Shaping a minibinder for a bacterial epoxide hydrolase domain

A lysine stands out on this target, its charged tip and long hydrocarbon stem lying beside a patch of leucines. The target is a bacterial limonene-1,2-epoxide hydrolase catalytic domain protein, and the binder was a 69-residue miniprotein with three helices. Every structure and every shift in binding described here came from computation, not from measurement.

The target sequence, possibly one domain of a larger protein: MNSREEKEQLITDFYTAFINRDAEKMVSYYDDDIVFNDPIFKNLKGEEAKDMWRMLLSSPTEVKVSFSNVEANGIKGSANWEAIYPFSKTGNTVHNKIKAQFEFENGKIIRHTDDFDLWKWSGMALGISGKLLGWTSLLQNKVRDTAQQNLDKYRESKK

The starting binder: SDIEALAGLFKPEDGPAVQKLTNRLTKKYEKLVKSADGNSKKGRKKKKRYRQQISVLNQLLAALDKKAQ

Predicted structure:
């Protein structure tokens, strides 16, 4: 599996698994040495990266997912995707728009980087207070720390 | 509420840093209230918005103070 079309199909299958809420199928496209990053989760590797998706899809929260602009060139790929969901702590609707970048090795995703506007996310999730403080490192670091703590708790509960 | 959810992200040891940031922002918005043109519809709308922002910051500090007790 080396062609552009095969890599684009892999990305399509990844997001199709996400839409179907099939976490094990979704992470099966990851290499065991996967590195994942987004604005909230930094430098997740291997099983920890896979567990982040498992944690997300283990929640009863319904996330509406769509994706588009699937492209691949050489060892790299990209897509746009969107998530619509209620933020659990406030009930506010989040409509997050994400740009994804992928790197491939041996028919697997070995690097996955998502990017989105964390300040804009904070405003959607936390309202006016998120708009006022969401640009600050103080709030952004607390969002990151809380997310990592939730992932650590999830991983511990599996043992 | 949105304010309580945001306050819930902070631990008691974060209190001084949050207070310093919110005090700085409050002073900024108080200055903007004073400098906004009260004689135009656009200026009056800005004053109202800045006062609302000050109110949100005060409510955040109150929520954090309640958690520390």

In the starting model, that lysine, target K142, formed a salt bridge with binder D14. The binder's first helix laid L6 among the target's leucines, with F10 following in a loop. Its second helix gathered A17, V18 and L21 around target L138, while its third covered target L132 with Q53, V56 and L57.

The first mutant, L9->E in the binder's first helix, gave a large predicted loss. The leucine had rested against target T146, and with glutamate the binder could no longer be placed reliably. A charge is probably costly where a greasy side chain had been sheltered.

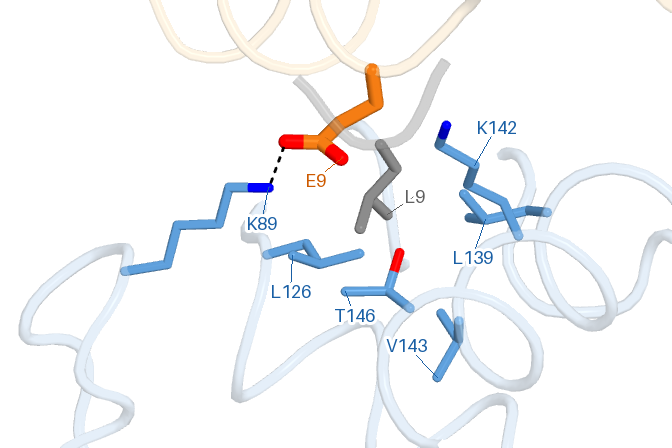
Binder L9->E, with the old side chain in gray, the new one in orange and target residues, including K142 and T146, in blue. These views use one predicted model apiece and draw its polar contacts as dashes; the description keeps to bonds found in a majority of the models.

L6->W, in the same helix, was predicted to weaken binding. Leucine had touched target L126, S129, L133 and L139, whereas tryptophan kept only S129 and L133. Despite some new contacts elsewhere, the broad, rigid ring seemed a poorer match for this cluster than a branched chain.

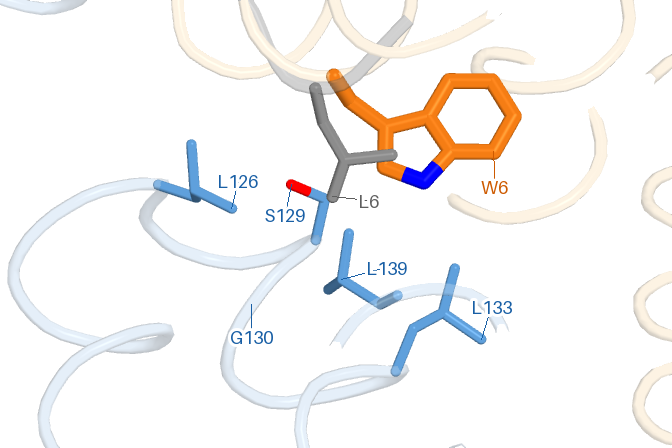
Binder L6->W among target L126, S129, L133 and L139.

With L21->Q in the second helix, predicted affinity was lower. Glutamine still reached target T136 and L138 but let go of L133. Its polar amide probably gained less than leucine from lying on this oily surface.

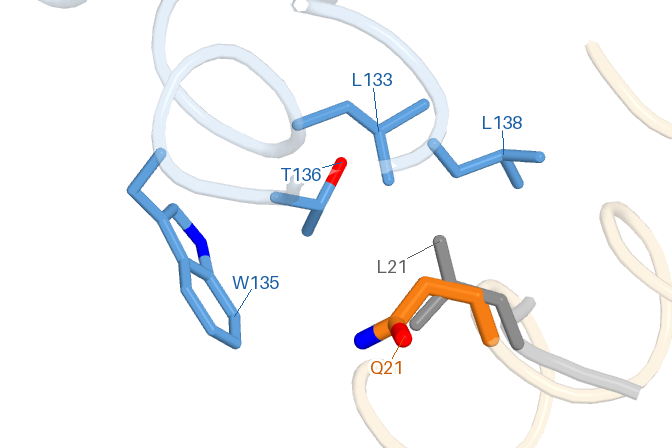
Binder L21->Q beside target L133, T136 and L138.

L6->N + V18->D was far inferior by the score. Binder L6 had sat in the leucine patch and V18 against target L138, and the mutant had no dependable bound arrangement. Both changes put water-loving groups against hydrocarbon, a likely penalty, although their shares could not be separated.

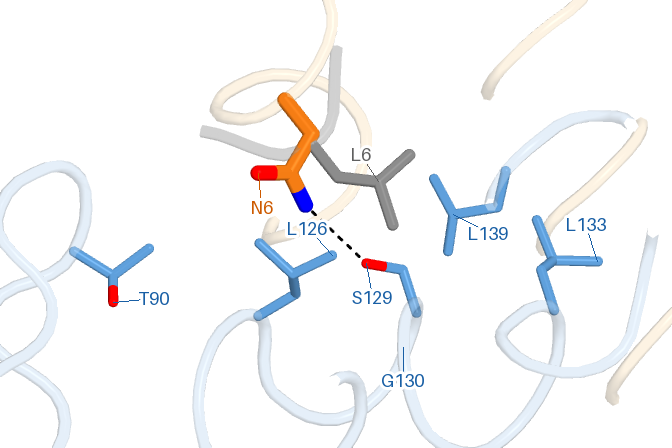
Binder L6->N with target L126, S129, L133 and L139.

V18->W, alone in the second helix, brought a large predicted loss. Tryptophan extended beyond valine's partner, target L138, to L133 and L139, while binder L21 lost its hold on L133. The ring may have crowded its neighbour, a reminder that touching more of the target need not mean fitting it better.

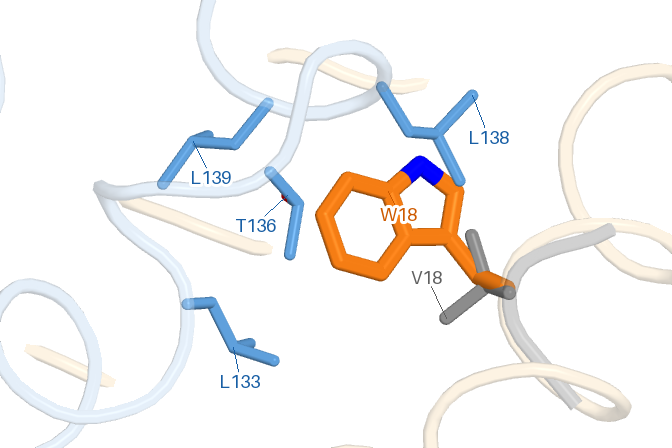
Binder V18->W near target L133, L138 and L139.

I3->Q + A17->M, in the first and second helices, was predicted to weaken binding greatly. Position 3 only grazed target S129 before and after, and position 17 stayed on L138. Elsewhere, binder L21 left target L138 and binder V56 left target L132, while other contacts formed. The packing had shifted, but neither change could be singled out as the cause.

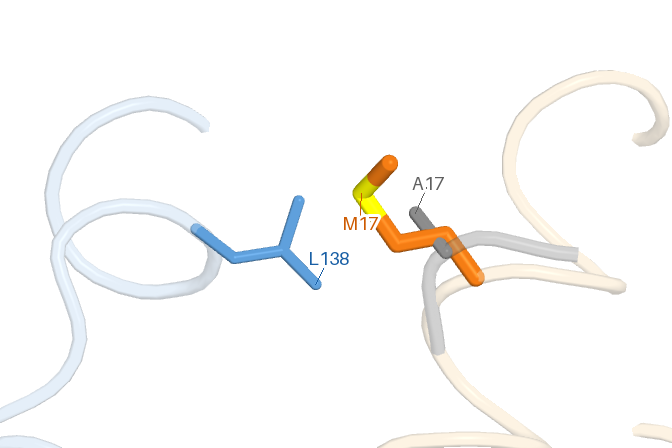
Binder A17->M next to target L138.

Predicted affinity was much lower for L60->Y in the third helix. Leucine had only brushed target L133, yet tyrosine left the binder's placement uncertain. There may have been too little room for a long aromatic side chain.

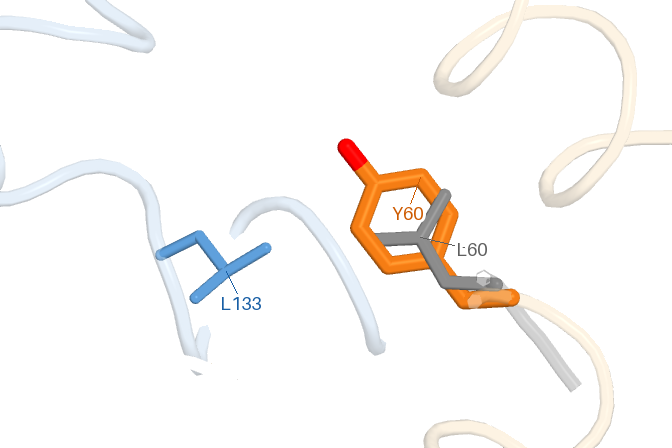
Binder L60->Y next to target L133.

D2->Q + L21->N produced a large predicted loss. Binder D2 had hydrogen-bonded to target N92 and leaned on L126, while binder L21 had spanned target L133, T136 and L138. No trustworthy complex emerged. A polar residue at 21 had already fared poorly, but the change at 2 could also have contributed.

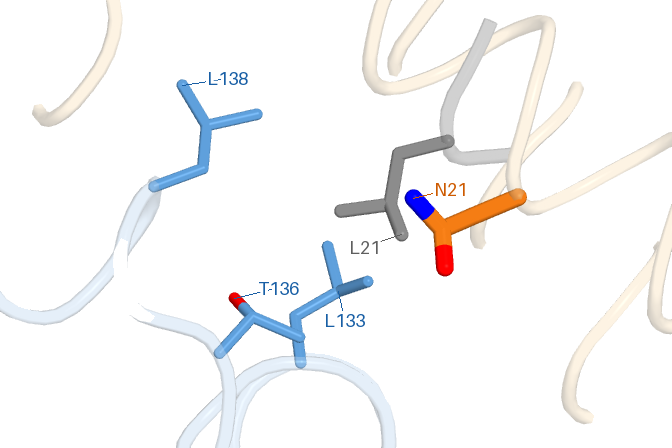
Binder L21->N, with the mutant laid onto the earlier design's pose, beside target L133, T136 and L138.

A17->E + Q52->M left predicted affinity about the same, so the starting binder remained the best design so far. Glutamate kept alanine's contact with target L138, and methionine, in the third helix, settled onto target I128, which glutamine had hardly reached. These positions may be tolerant edges of the interface, unless opposing effects cancelled.

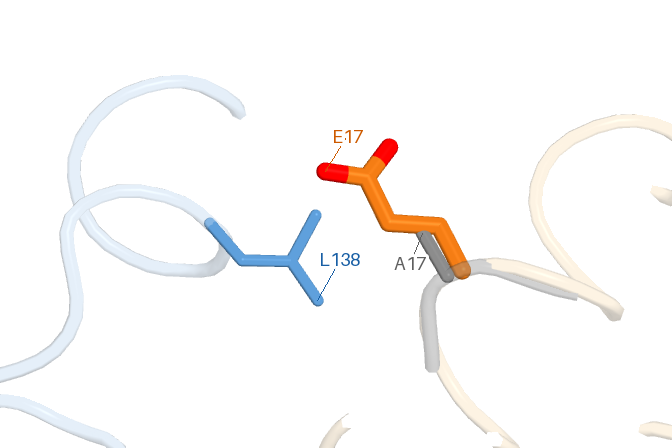
Binder A17->E alongside target L138.

L60->I gave a predicted gain and was carried forward. In place of leucine's glancing touch on target L133, isoleucine sat against S129. The two side chains are equal in size, but isoleucine branches closer to the backbone, so shape probably supplied a fit that tyrosine's bulk had not.

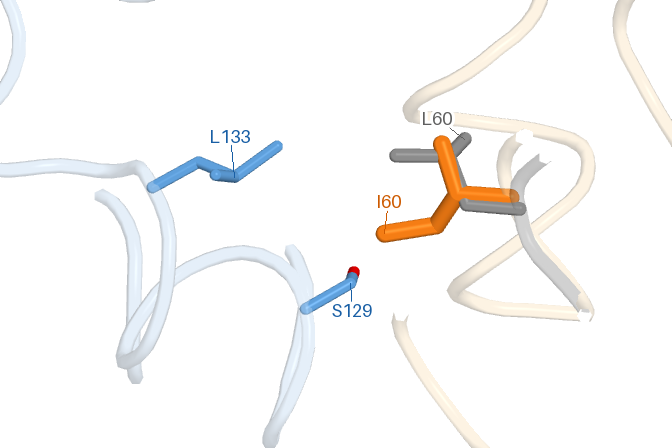
Binder L60->I with target S129 and L133.

Added to that design, L9->F + R44->K was superior by the score and became the best design so far. Where leucine had met target T146, phenylalanine also reached K89, L126, K142 and V143. An aromatic face can lie along lysine stems as well as against ordinary hydrophobic residues. Binder Q53 also gained a hydrogen bond to the backbone of target L132, though binder L6 and A17 shed contacts. Position 44, in the third helix, had no lasting contact with the target in either form, making F9 the likelier cause, but neither change was tested alone.

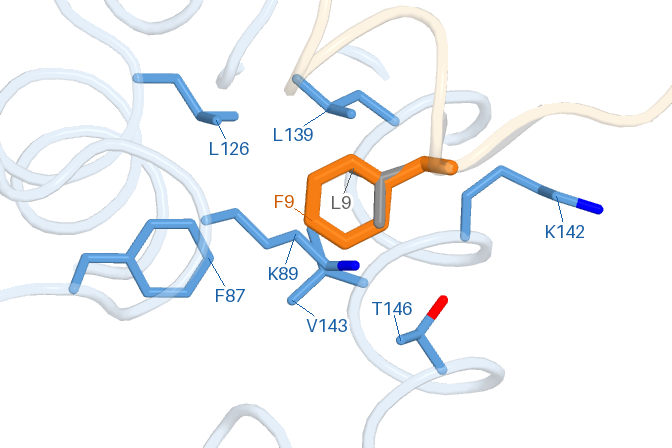
Binder L9->F amid target K89, L126, K142, V143 and T146.

F10->W, in the loop after the first helix, was predicted to weaken binding sharply. Phenylalanine had nestled against target L138, L139 and K142, and tryptophan yielded no convincing bound position. The space apparently suited a single ring better than a fused pair.

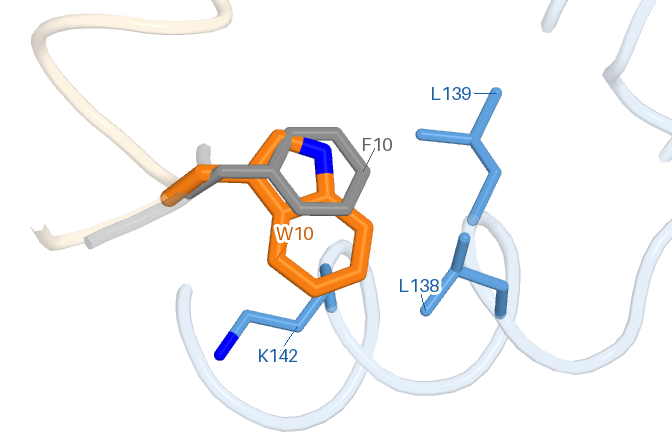
Binder F10->W, with the mutant laid onto the earlier design's pose, near target L138, L139 and K142.

For Q53->L in the third helix, predicted affinity was lower. Leucine preserved the packing against target L132 and L133 but could not make glutamine's hydrogen bond to the L132 backbone. That suggests a polar group was useful here, even among leucines.

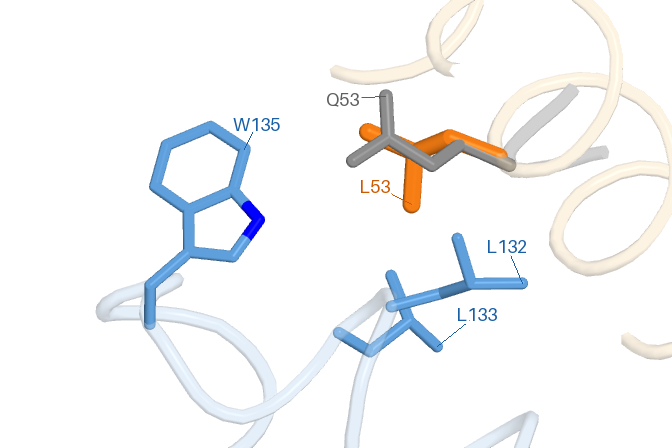
Binder Q53->L beside target L132, L133 and W135.

A large predicted loss followed D2->I + F9->W, both in the first helix. Isoleucine gave up the hydrogen bond to target N92 and scarcely met the surface. Tryptophan picked up target F87 and a backbone hydrogen bond with K142, but lost K89 and T146, and binder A5 and F10 lost contacts too. The missing polar anchor, the larger ring or both could have been responsible.

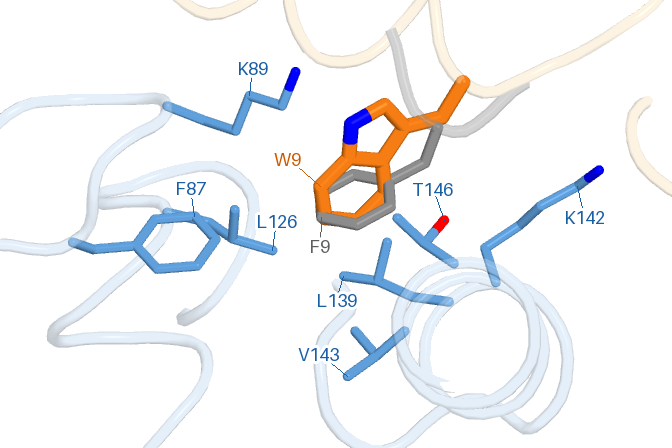
Binder F9->W with target F87, L126, K142 and V143.

F9->L + D14->E was inferior by the score. Back as leucine, position 9 held target K89 and K142 but not L126, V143 or T146. Glutamate, in the second helix, retained the salt bridge to K142 without aspartate's close packing, and binder Q53 lost its hydrogen bond. This fitted a preference for phenylalanine at 9 without isolating it.

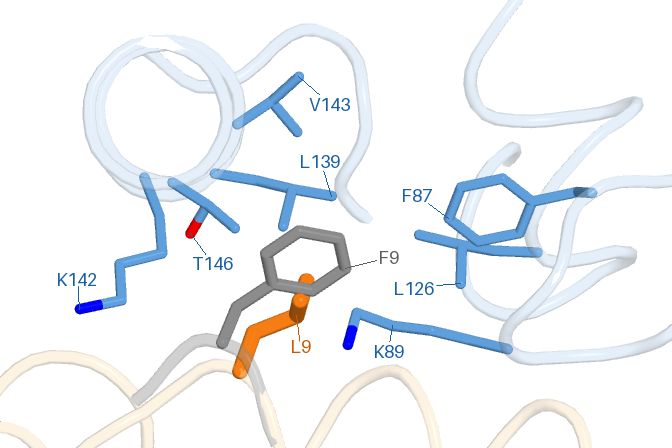
Binder F9->L among target K89, L126, K142, V143 and T146.

L21->F was predicted to weaken binding. The ring touched target T136 and L138, just as leucine did in the best design so far, so the local contacts did not explain the result. Farther away, binder L6 gained packing while binder Q53 lost its hydrogen bond, hinting that the binder had settled differently.

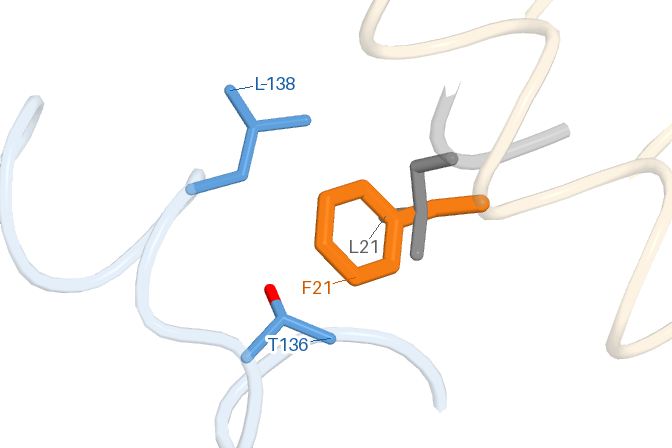
Binder L21->F against target T136 and L138.

L21->P came out as a predicted loss. Proline made no sustained contact where leucine had met target T136 and L138, and the same shifts appeared at binder L6 and Q53. Proline has little reach and lacks a backbone hydrogen-bond donor, so it may also have disturbed the second helix.

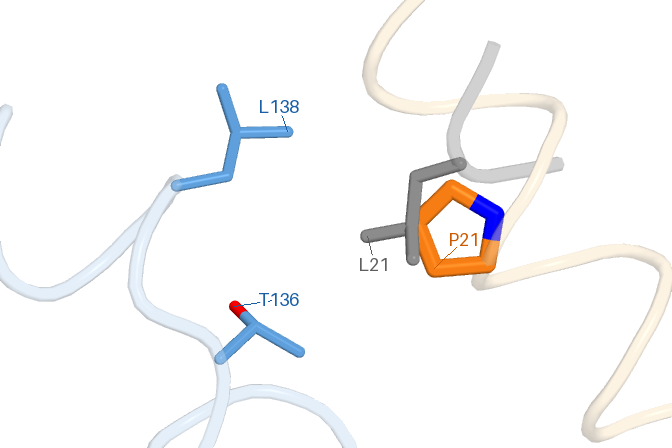
Binder L21->P near target T136 and L138.

Q52->N, in the third helix, was roughly level by the score and was not kept. The shorter amide lay against target L132 as glutamine had, suggesting that exact length mattered little here.

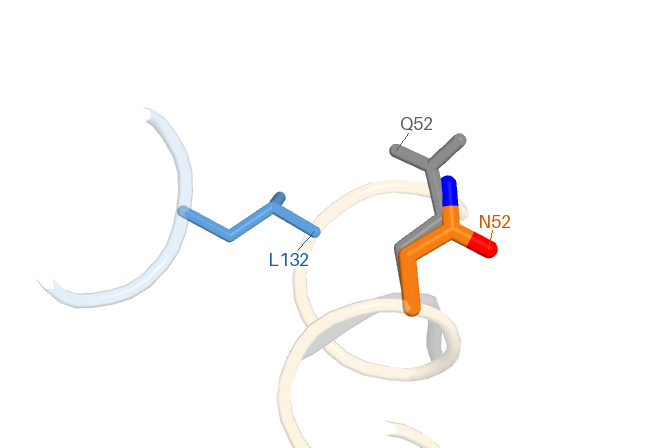
Binder Q52->N beside target L132.

Q53->Y was predicted to strengthen binding and was kept. Tyrosine stayed on target L132, exchanged L133 for I128, and replaced the hydrogen bond to the L132 backbone with one to K131. Binder L6 regained target L126, S129 and L133, although binder Q52, V56 and L57 each lost a contact. Tyrosine offers both a packing surface and a polar tip, which may explain why it fared better than leucine.

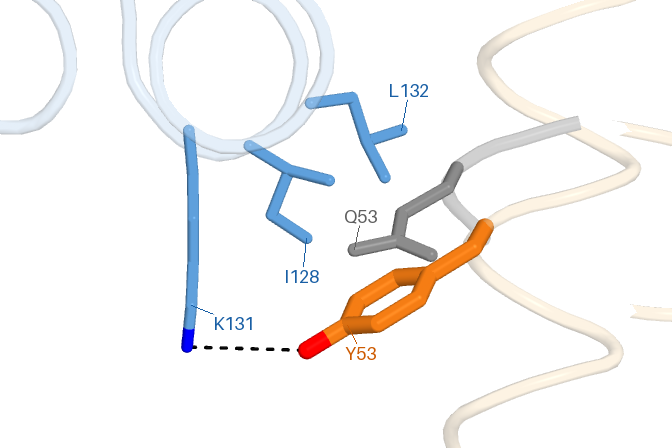
Binder Q53->Y, with the old binder laid onto the new pose, alongside target I128, K131 and L132.

The best design overall carried L9->F + R44->K + Q53->Y + L60->I. Its predicted affinity was much higher than that of the starting binder, and its interface was modelled with confidence.

Its sequence: SDIEALAGFFKPEDGPAVQKLTNRLTKKYEKLVKSADGNSKKGKKKKKRYRQYISVLNQILAALDKKAQ

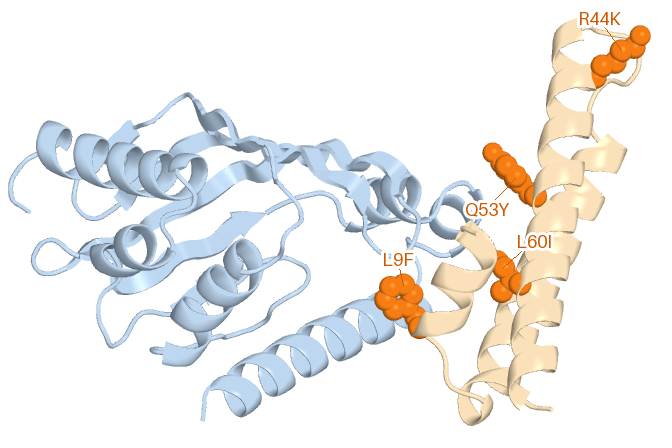
The whole final complex, with the target in pale blue, the binder in pale orange and the side chains that differ from the start as orange spheres.

Against this target, the predictions favor a closely sized hydrophobic core over target L126, L133, L138 and L139. On the binder, that means leucine at 6 and 21, valine at 18 and phenylalanine at 10, and probably phenylalanine at 9 to reach along target K142, V143 and T146. In the third helix, they favor isoleucine at 60 against target S129, and a side chain at 53 that can both pack and hydrogen-bond, with tyrosine the best of those tried.

Around that core, the favored design retained polar links from binder D2 to target N92 and from binder D14 to target K142, though neither was tested alone. Binder position 52 looked forgiving. The predictions argue against polar or charged replacements in the core, against proline at 21, and against extra bulk such as tryptophan at 6, 10 or 18, phenylalanine at 21 or tyrosine at 60.